# Nanobody design against a bacterial GIY-YIG domain protein

The target was a bacterial GIY-YIG domain-containing protein, of which the sequence used here may represent a single domain.

Target sequence: MNYTYIMKCRDGSLYTGWTNDLERRVREHNAGKGAKYTKSRRPVVLAYFEEFATREEAMSREYAIKRLKRKDKLRLLESEDNPVKKRKAGGD

Its binding site comprised strand residues around Lys8 and Val45, the loop holding Arg10 and Asp11, a helix running through Glu23 to Asn30, and a C-terminal helix bearing Val84, Arg87 and Lys88. The binder was a nanobody, numbered here sequentially along its chain.

Starting nanobody: QVQLAESGGGLVQAGGSLRLSCAASGRTSSIYTMGWFRQAPGKERDFVAGIQIYFPIPYYADSVKGRFTITRDNYKNTLYLQMDSLKPEDTAVYYCKGLAETPSGITFTDVWGQGTLVTVSS

Predicted starting complex, target first:
Amino acid sequence: MNYTYIMKCRDGSLYTGWTNDLERRVREHNAGKGAKYTKSRRPVVLAYFEEFATREEAMSREYAIKRLKRKDKLRLLESEDNPVKKRKAGGD
Amino acid sequence: QVQLAESGGGLVQAGGSLRLSCAASGRTSSIYTMGWFRQAPGKERDFVAGIQIYFPIPYYADSVKGRFTITRDNYKNTLYLQMDSLKPEDTAVYYCKGLAETPSGITFTDVWGQGTLVTVSS
Repeated sequence: MNYTYIMKCRDGSLYTGWTNDLERRVREHNAGKGAKYTKSRRPVVLAYFEEFATREEAMSREYAIKRLKRKDKLRLLESEDNPVKKRKAGGD
Repeated sequence: QVQLAESGGGLVQAGGSLRLSCAASGRTSSIYTMGWFRQAPGKERDFVAGIQIYFPIPYYADSVKGRFTITRDNYKNTLYLQMDSLKPEDTAVYYCKGLAETPSGITFTDVWGQGTLVTVSS
């Protein structure tokens, strides 16, 4: 599976990326091995993701999300369809 | 406002095990990460283990990896640290920490417990 994701950084800034392994990527970001942007803004929290069958779909969605204004990114985070929020609500 | 209360500390012999608990209360929905830090006498407070609450992902300091296990009870707002194969160098005051969203929802702030002492004798 391939994922487009948003991390919320300690300072409230939002970082968008793609990966084929969400758990590994979150660990990498918090270990300072993810991206320069997130390294100085740790800890970071997985705040949103979308799942895709192909890498190309995930990368295309990543590009689209990066172009959104902050208010529109925040709408994604607060959406009923956000699987991060659904997972908490579903009693993990 | 969020409150954290640790328990489970005590005296244990080297090679032994101990389980720490951290009960969260108040505005617990604002907590996005919980974790454990420790402070030995004369040392700085060091990271031990953490876990993300939404979409749980545990992570550990290298010094405890394979010996300590962090878990959270989804139902109780309680964080656990199972500590196995304890060594004298694990002796410290252990603190629970929460990463909580501020009331504005823009940034995170730290919330700390009061600490629980773990003493590992040789």

All structures and binding effects described below were predicted by computation, and none was measured. Each design was made from, and compared with, the best one so far, called the baseline.

## Aromatic and polar contacts of CDR2 and CDR3

The first mutation, Tyr54Leu, replaced a CDR2 ring that lay against target Lys88. With it, predicted binding came out far weaker than for the baseline. The complex could not be modelled reliably, so the cause was uncertain, although leucine lacks the flat aromatic face that suits a lysine side chain.

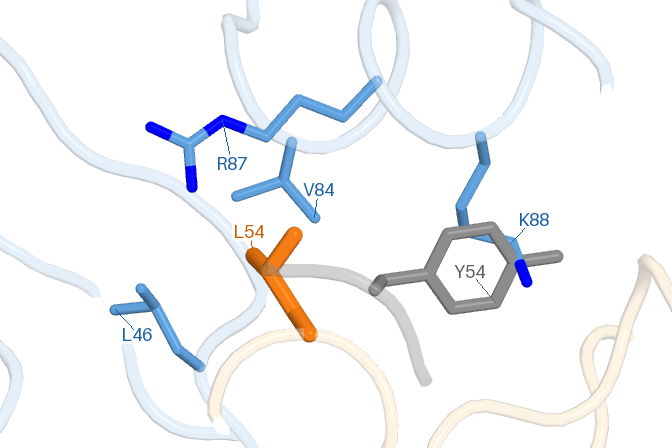
Tyr54Leu near target Leu46, Val84, Arg87 and Lys88, with the old side chain in gray, the new one in orange and target residues in blue. These views use one predicted model apiece and draw its polar contacts as dashes; only those that persist from model to model count as bonds in the text.

Tyr54His + Phe108Tyr changed the same position along with a CDR3 residue that contacted target Lys8, Cys9, Arg10 and Val45 and shared a backbone hydrogen bond with Arg10. The predicted consequence was greatly weakened binding. No dependable placement emerged, and the smaller, more polar ring at 54 could not be separated from the added hydroxyl at 108 as the cause.

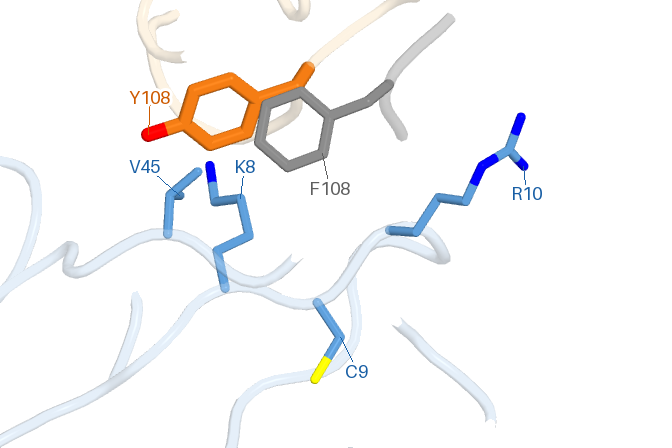
Phe108Tyr with target Lys8, Cys9, Arg10 and Val45.

Gln52Leu altered a CDR2 residue that rested on target Val45 and Leu46 and hydrogen-bonded to the Leu46 backbone. The modelled interface was plausibly less stable afterwards. Its geometry was unresolved, but leucine cannot make that side-chain hydrogen bond and may have left a backbone group without a partner.

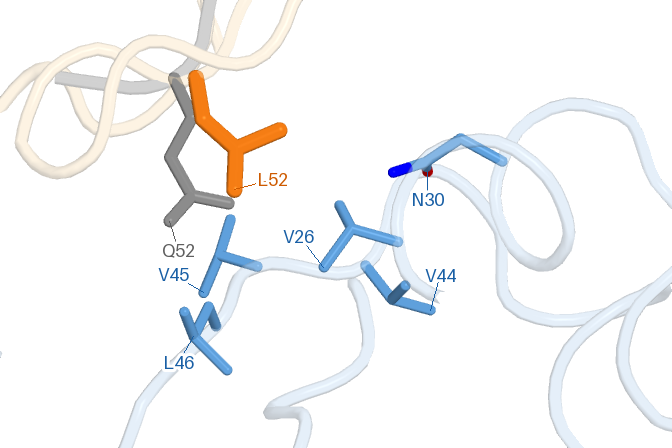
Gln52Leu with target Val26, Asn30, Val44, Val45 and Leu46.

## The Val45 patch and its borders

In CDR1, Thr33Ile replaced a residue that only grazed target Val45. The computed verdict on binding was strongly favorable. Ile33 now sat against Val45, while new backbone hydrogen bonds joined binder Ile53 to target Ala89 and binder Phe55 to target Val84 and Arg87. The larger, nonpolar side chain probably filled space over the valine and helped seat CDR2. This design became the baseline.

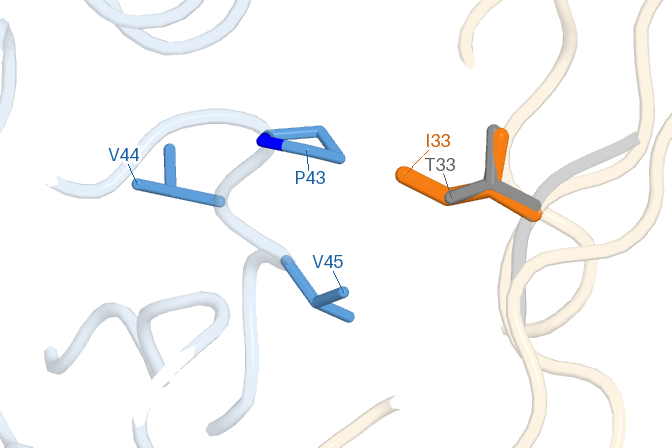
Thr33Ile with target Pro43, Val44 and Val45.

Leu99Phe enlarged a CDR3 residue that touched target Pro43. After this mutation, the nanobody was expected to bind much more loosely. Phe99 reached Arg10 and Val45 as well as Pro43, but binder Ile53 lost its contacts with Lys88 and Ala89, and Phe55 lost its hydrogen bond to Val84. The ring may have shifted the binder, gaining local contact at the expense of CDR2.

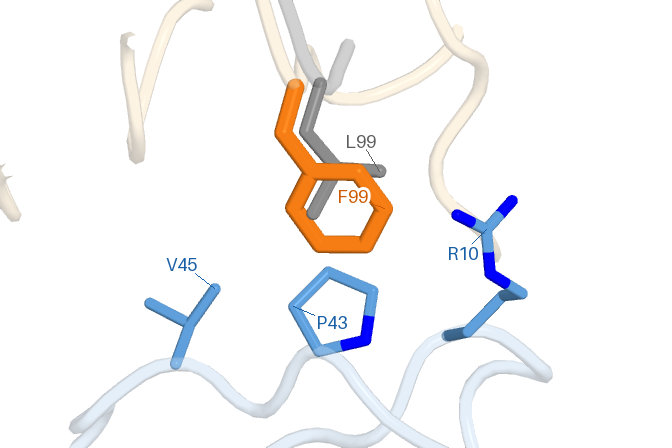
Leu99Phe with target Arg10, Pro43 and Val45.

Ile53Met + Asp110Thr involved both ends of the interface. Ile53 had contacted target Lys88 and bonded to the Ala89 backbone, and Asp110 had formed a salt bridge with target Arg10. Binding was predicted to be much weaker than for the baseline, and no trustworthy complex was obtained. Removing the acid may have been costly, since binder Lys97 also lay near Arg10 and would repel it, but the methionine could equally have contributed.

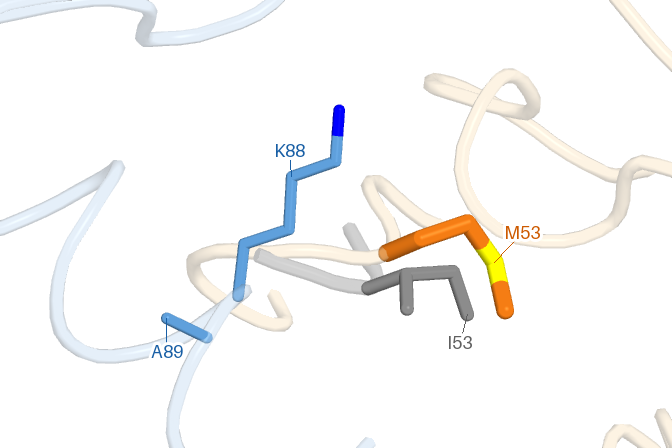
Ile53Met with target Lys88 and Ala89.

Tyr32Trp widened a CDR1 ring that lay on target Val45. The computed result was preserved binding. Trp32 kept Val45 and extended to target Val84 and Lys85, both of which binder Tyr54 now also touched. There was apparently room for the indole, but the added contacts brought no clear benefit, and the baseline stood.

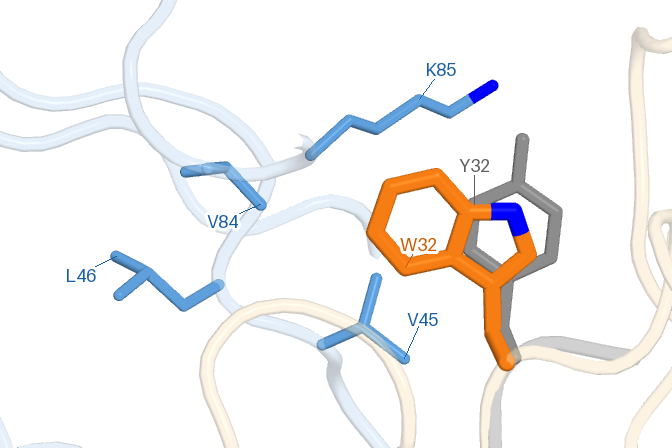
Tyr32Trp with target Val45, Leu46, Val84 and Lys85.

## The Val26 helix and the flanking contacts

Ile57Ser + Tyr59Ala shortened two CDR2 side chains. Ile57 had covered target Glu23, Val26 and Arg27, and Tyr59 had leaned on Arg27. The predicted interface was plausibly far less stable. Ser57 hydrogen-bonded to Glu23 and, through its backbone, to Arg27, whereas Ala59 made no lasting contact and binder Gln52 lost its hold on Leu46. The polar bonds seemingly could not replace the nonpolar cover of the helix, though neither mutation was tested alone.

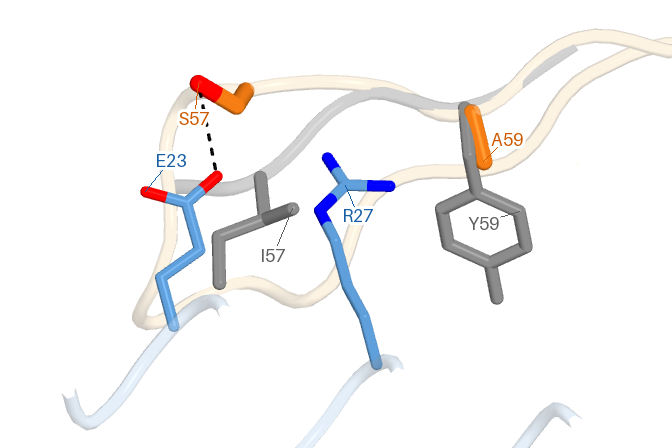
Ile57Ser + Tyr59Ala with target Glu23 and Arg27, the old binder being laid onto the new pose.

Tyr32Trp + Pro58Thr paired the change over target Val45 with one at a CDR2 proline whose backbone bonded to target Arg27. Here the predicted verdict was favorable. Trp32 touched Val45, Val84 and Lys88, and Thr58 retained the bond to Arg27. Binder Gln52 moved its hydrogen bond from the backbone of Leu46 to that of Val44, and Ile33 reached Pro43. Because Tyr32Trp alone had been neutral, the gain probably required Thr58, perhaps because removing the proline let the loop resettle. Both mutations were carried forward.

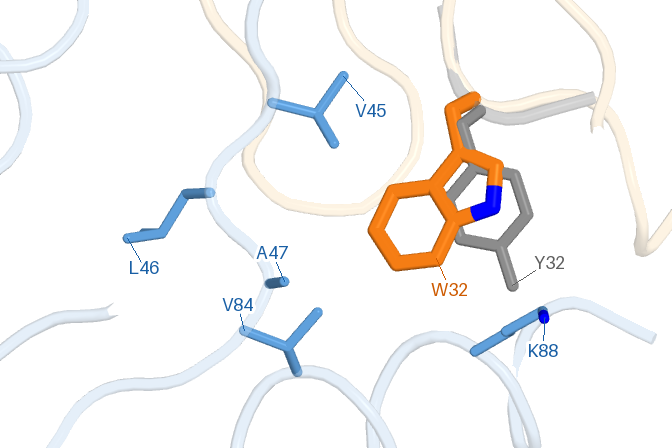
Tyr32Trp with target Val45, Leu46, Ala47, Val84 and Lys88.

Ile106Lys placed a charge at a CDR3 position that only brushed target Lys8, Asp11, Gly12 and Arg70. The nanobody was predicted to bind about as before. Lys106 remained marginally in touch with Lys8, Asp11 and Gly12, suggesting a position too peripheral to matter much. The mutation was not retained.

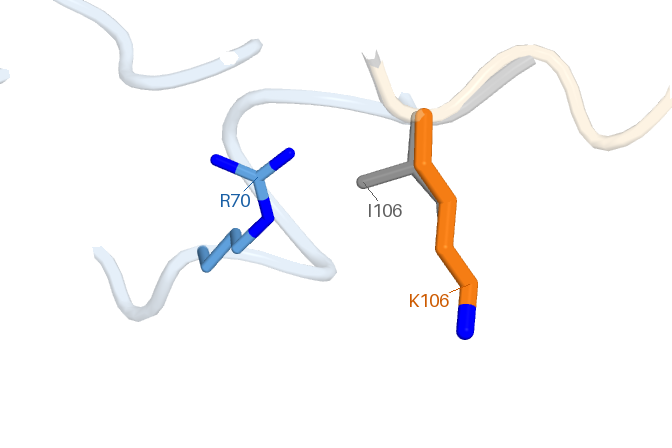
Ile106Lys with target Arg70.

Phe55Val + Ile57Val trimmed the tip of CDR2. Phe55 had contacted target Leu22, Glu23, Val26, Leu46 and Arg87, and Ile57 had contacted Glu23, Val26 and Arg27. With this pair, computed binding came out stronger than for the baseline. Val55 kept only Val26 and Leu46, while Val57 kept its predecessor's partners. Binder Gln52 gained Val26, Pro56 gained Glu23 and Tyr59 formed a hydrogen bond to Asn30, although a salt bridge from Glu101 to target Lys88 was lost. Smaller nonpolar side chains may have let the loop lie closer to the helix. The pair entered the baseline.

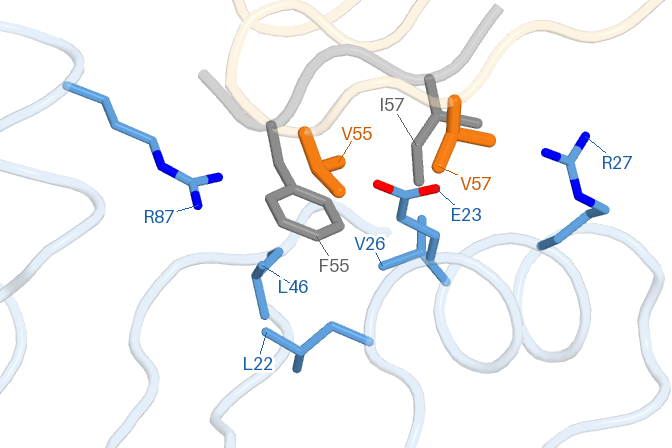
Phe55Val + Ile57Val with target Leu22, Glu23, Val26, Arg27, Leu46 and Arg87.

## The Lys8 strand and the tip of CDR2

Phe108Pro replaced the CDR3 ring that spanned target Lys8, Cys9, Arg10 and Val45 and whose backbone bonded to Arg10. The expected consequence was severely weakened binding. Pro108 touched only Arg10, the hydrogen bond disappeared, and binder Trp32 lost Val84 and Lys88. Proline has neither a broad ring face nor a backbone NH, and either absence could have loosened this anchor.

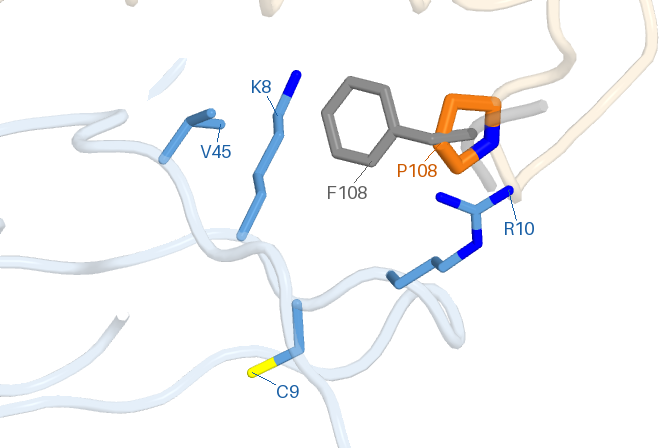
Phe108Pro with target Lys8, Cys9, Arg10 and Val45.

Val57Ile restored a methylene group to the CDR2 residue facing target Glu23, Val26 and Arg27. In the model, the interface was plausibly less stable. Ile57 touched the same residues and the salt bridge from binder Glu101 to Lys88 returned, but Gln52 lost Val26, Tyr54 no longer lay against Arg87, and Ser29 lost a backbone hydrogen bond to Lys88. This reversal showed that valine itself was preferred, at least alongside Val55, probably because extra bulk displaced the loop.

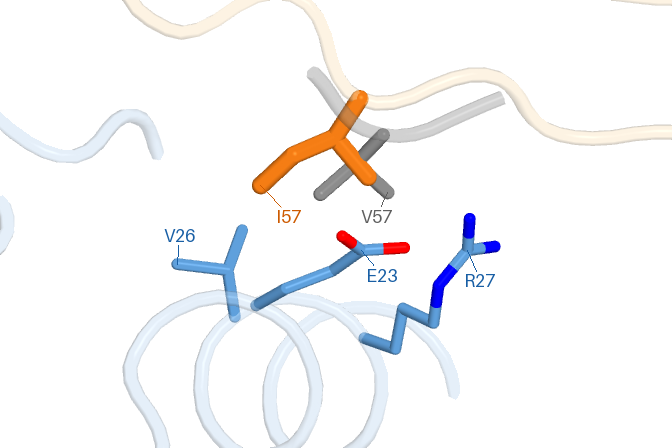
Val57Ile with target Glu23, Val26 and Arg27.

Glu101Tyr exchanged the CDR3 acid that formed a salt bridge with target Lys8. The predicted verdict on binding was strongly unfavorable. The binder could not be positioned with any certainty, but loss of the charge pair was a likely cause, possibly compounded by the bulk of the ring.

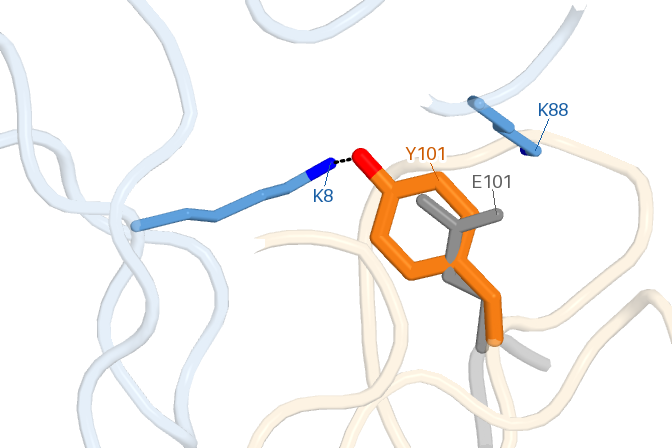
Glu101Tyr with target Lys8 and Lys88.

Phe108Ser put a small polar residue in place of the ring covering target Lys8, Cys9, Arg10 and Val45. Afterwards, the nanobody was predicted to bind far more loosely, and no reliable arrangement was found. Serine retains a backbone NH, so this result and the proline design together pointed to the phenyl ring as important in itself.

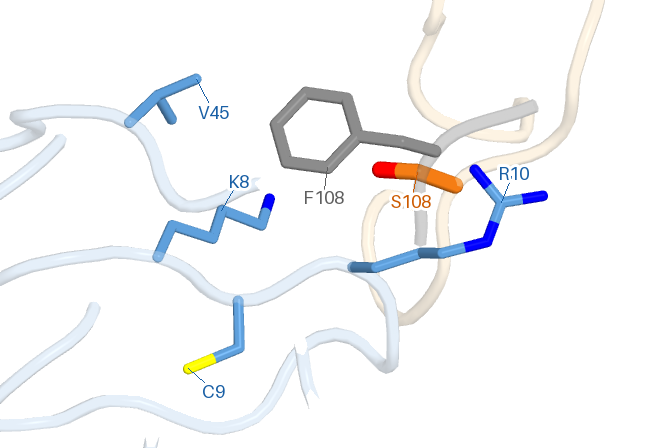
Phe108Ser with target Lys8, Cys9, Arg10 and Val45.

Ser29Tyr + Val57Tyr introduced rings into CDR1 and CDR2. The Ser29 backbone had bonded to target Lys88, and Val57 had rested on Glu23, Val26 and Arg27. Modelled binding came out weaker than for the baseline. Tyr29 touched Arg87 and gave up the Lys88 bond, while Tyr57 left Arg27 and reached Leu22 and Leu46. Binder Trp32 also lost Lys88, and Gln52 lost Val26. Crowding at 57 would agree with the isoleucine result, but the two mutations could not be disentangled.

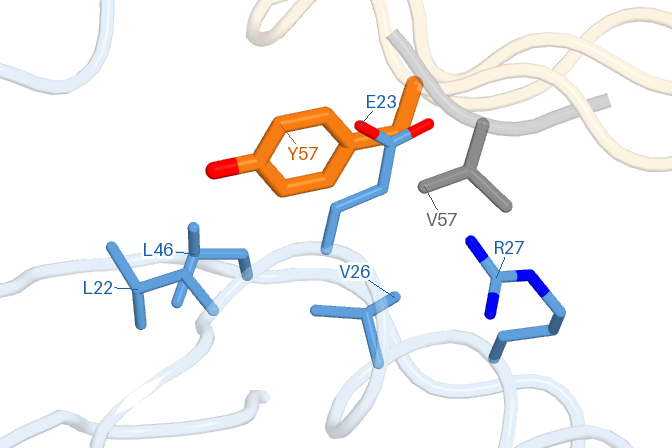
Val57Tyr with target Leu22, Glu23, Val26, Arg27 and Leu46.

## What the target wants from a binder

The best design overall carried Tyr32Trp + Thr33Ile + Phe55Val + Ile57Val + Pro58Thr. It had a confidently modelled interface and was predicted to bind far better than the starting nanobody.

Final nanobody: QVQLAESGGGLVQAGGSLRLSCAASGRTSSIWIMGWFRQAPGKERDFVAGIQIYVPVTYYADSVKGRFTITRDNYKNTLYLQMDSLKPEDTAVYYCKGLAETPSGITFTDVWGQGTLVTVSS

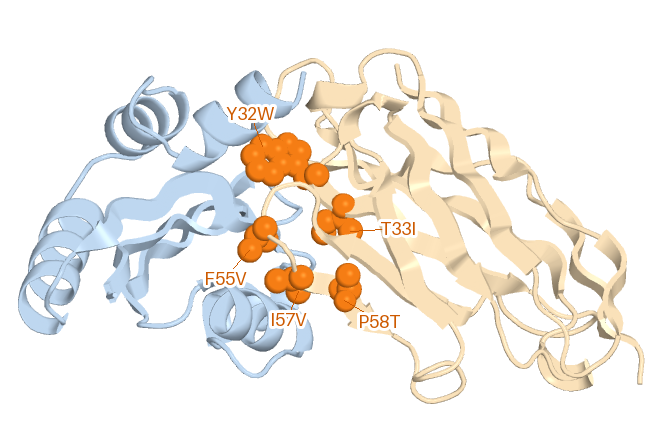
The whole final complex, with the target in pale blue, the binder in pale orange and the side chains that differ from the start as orange spheres.

The predictions favored nonpolar cover of target Pro43 and Val45, supplied by binder Ile33, Leu99 and either tyrosine or tryptophan at 32. In CDR3 they favored Phe108 across target Lys8 to Arg10, and an acid at 101 to pair with Lys8. Asp110 opposite Arg10 also appeared worth keeping, on less direct evidence, whereas position 106 tolerated a charge.

In CDR2 they favored a hydrogen-bonding Gln52 against the target's strand backbone and Tyr54 beside Arg87 and Lys88. Along the Val26 helix, the preferred combination was compact valines at 55 and 57, threonine at 58 and Tyr59 reaching Arg27 and Asn30, although only Val57 was assessed in isolation.

The predictions argued against added bulk at 57 or 99, against replacing the rings at 54 and 108 with small or aliphatic residues, and against removing the polar partners at 52 and 101. A side chain that touched more of the target was not necessarily favored, particularly when the neighboring loops lost contact as a result.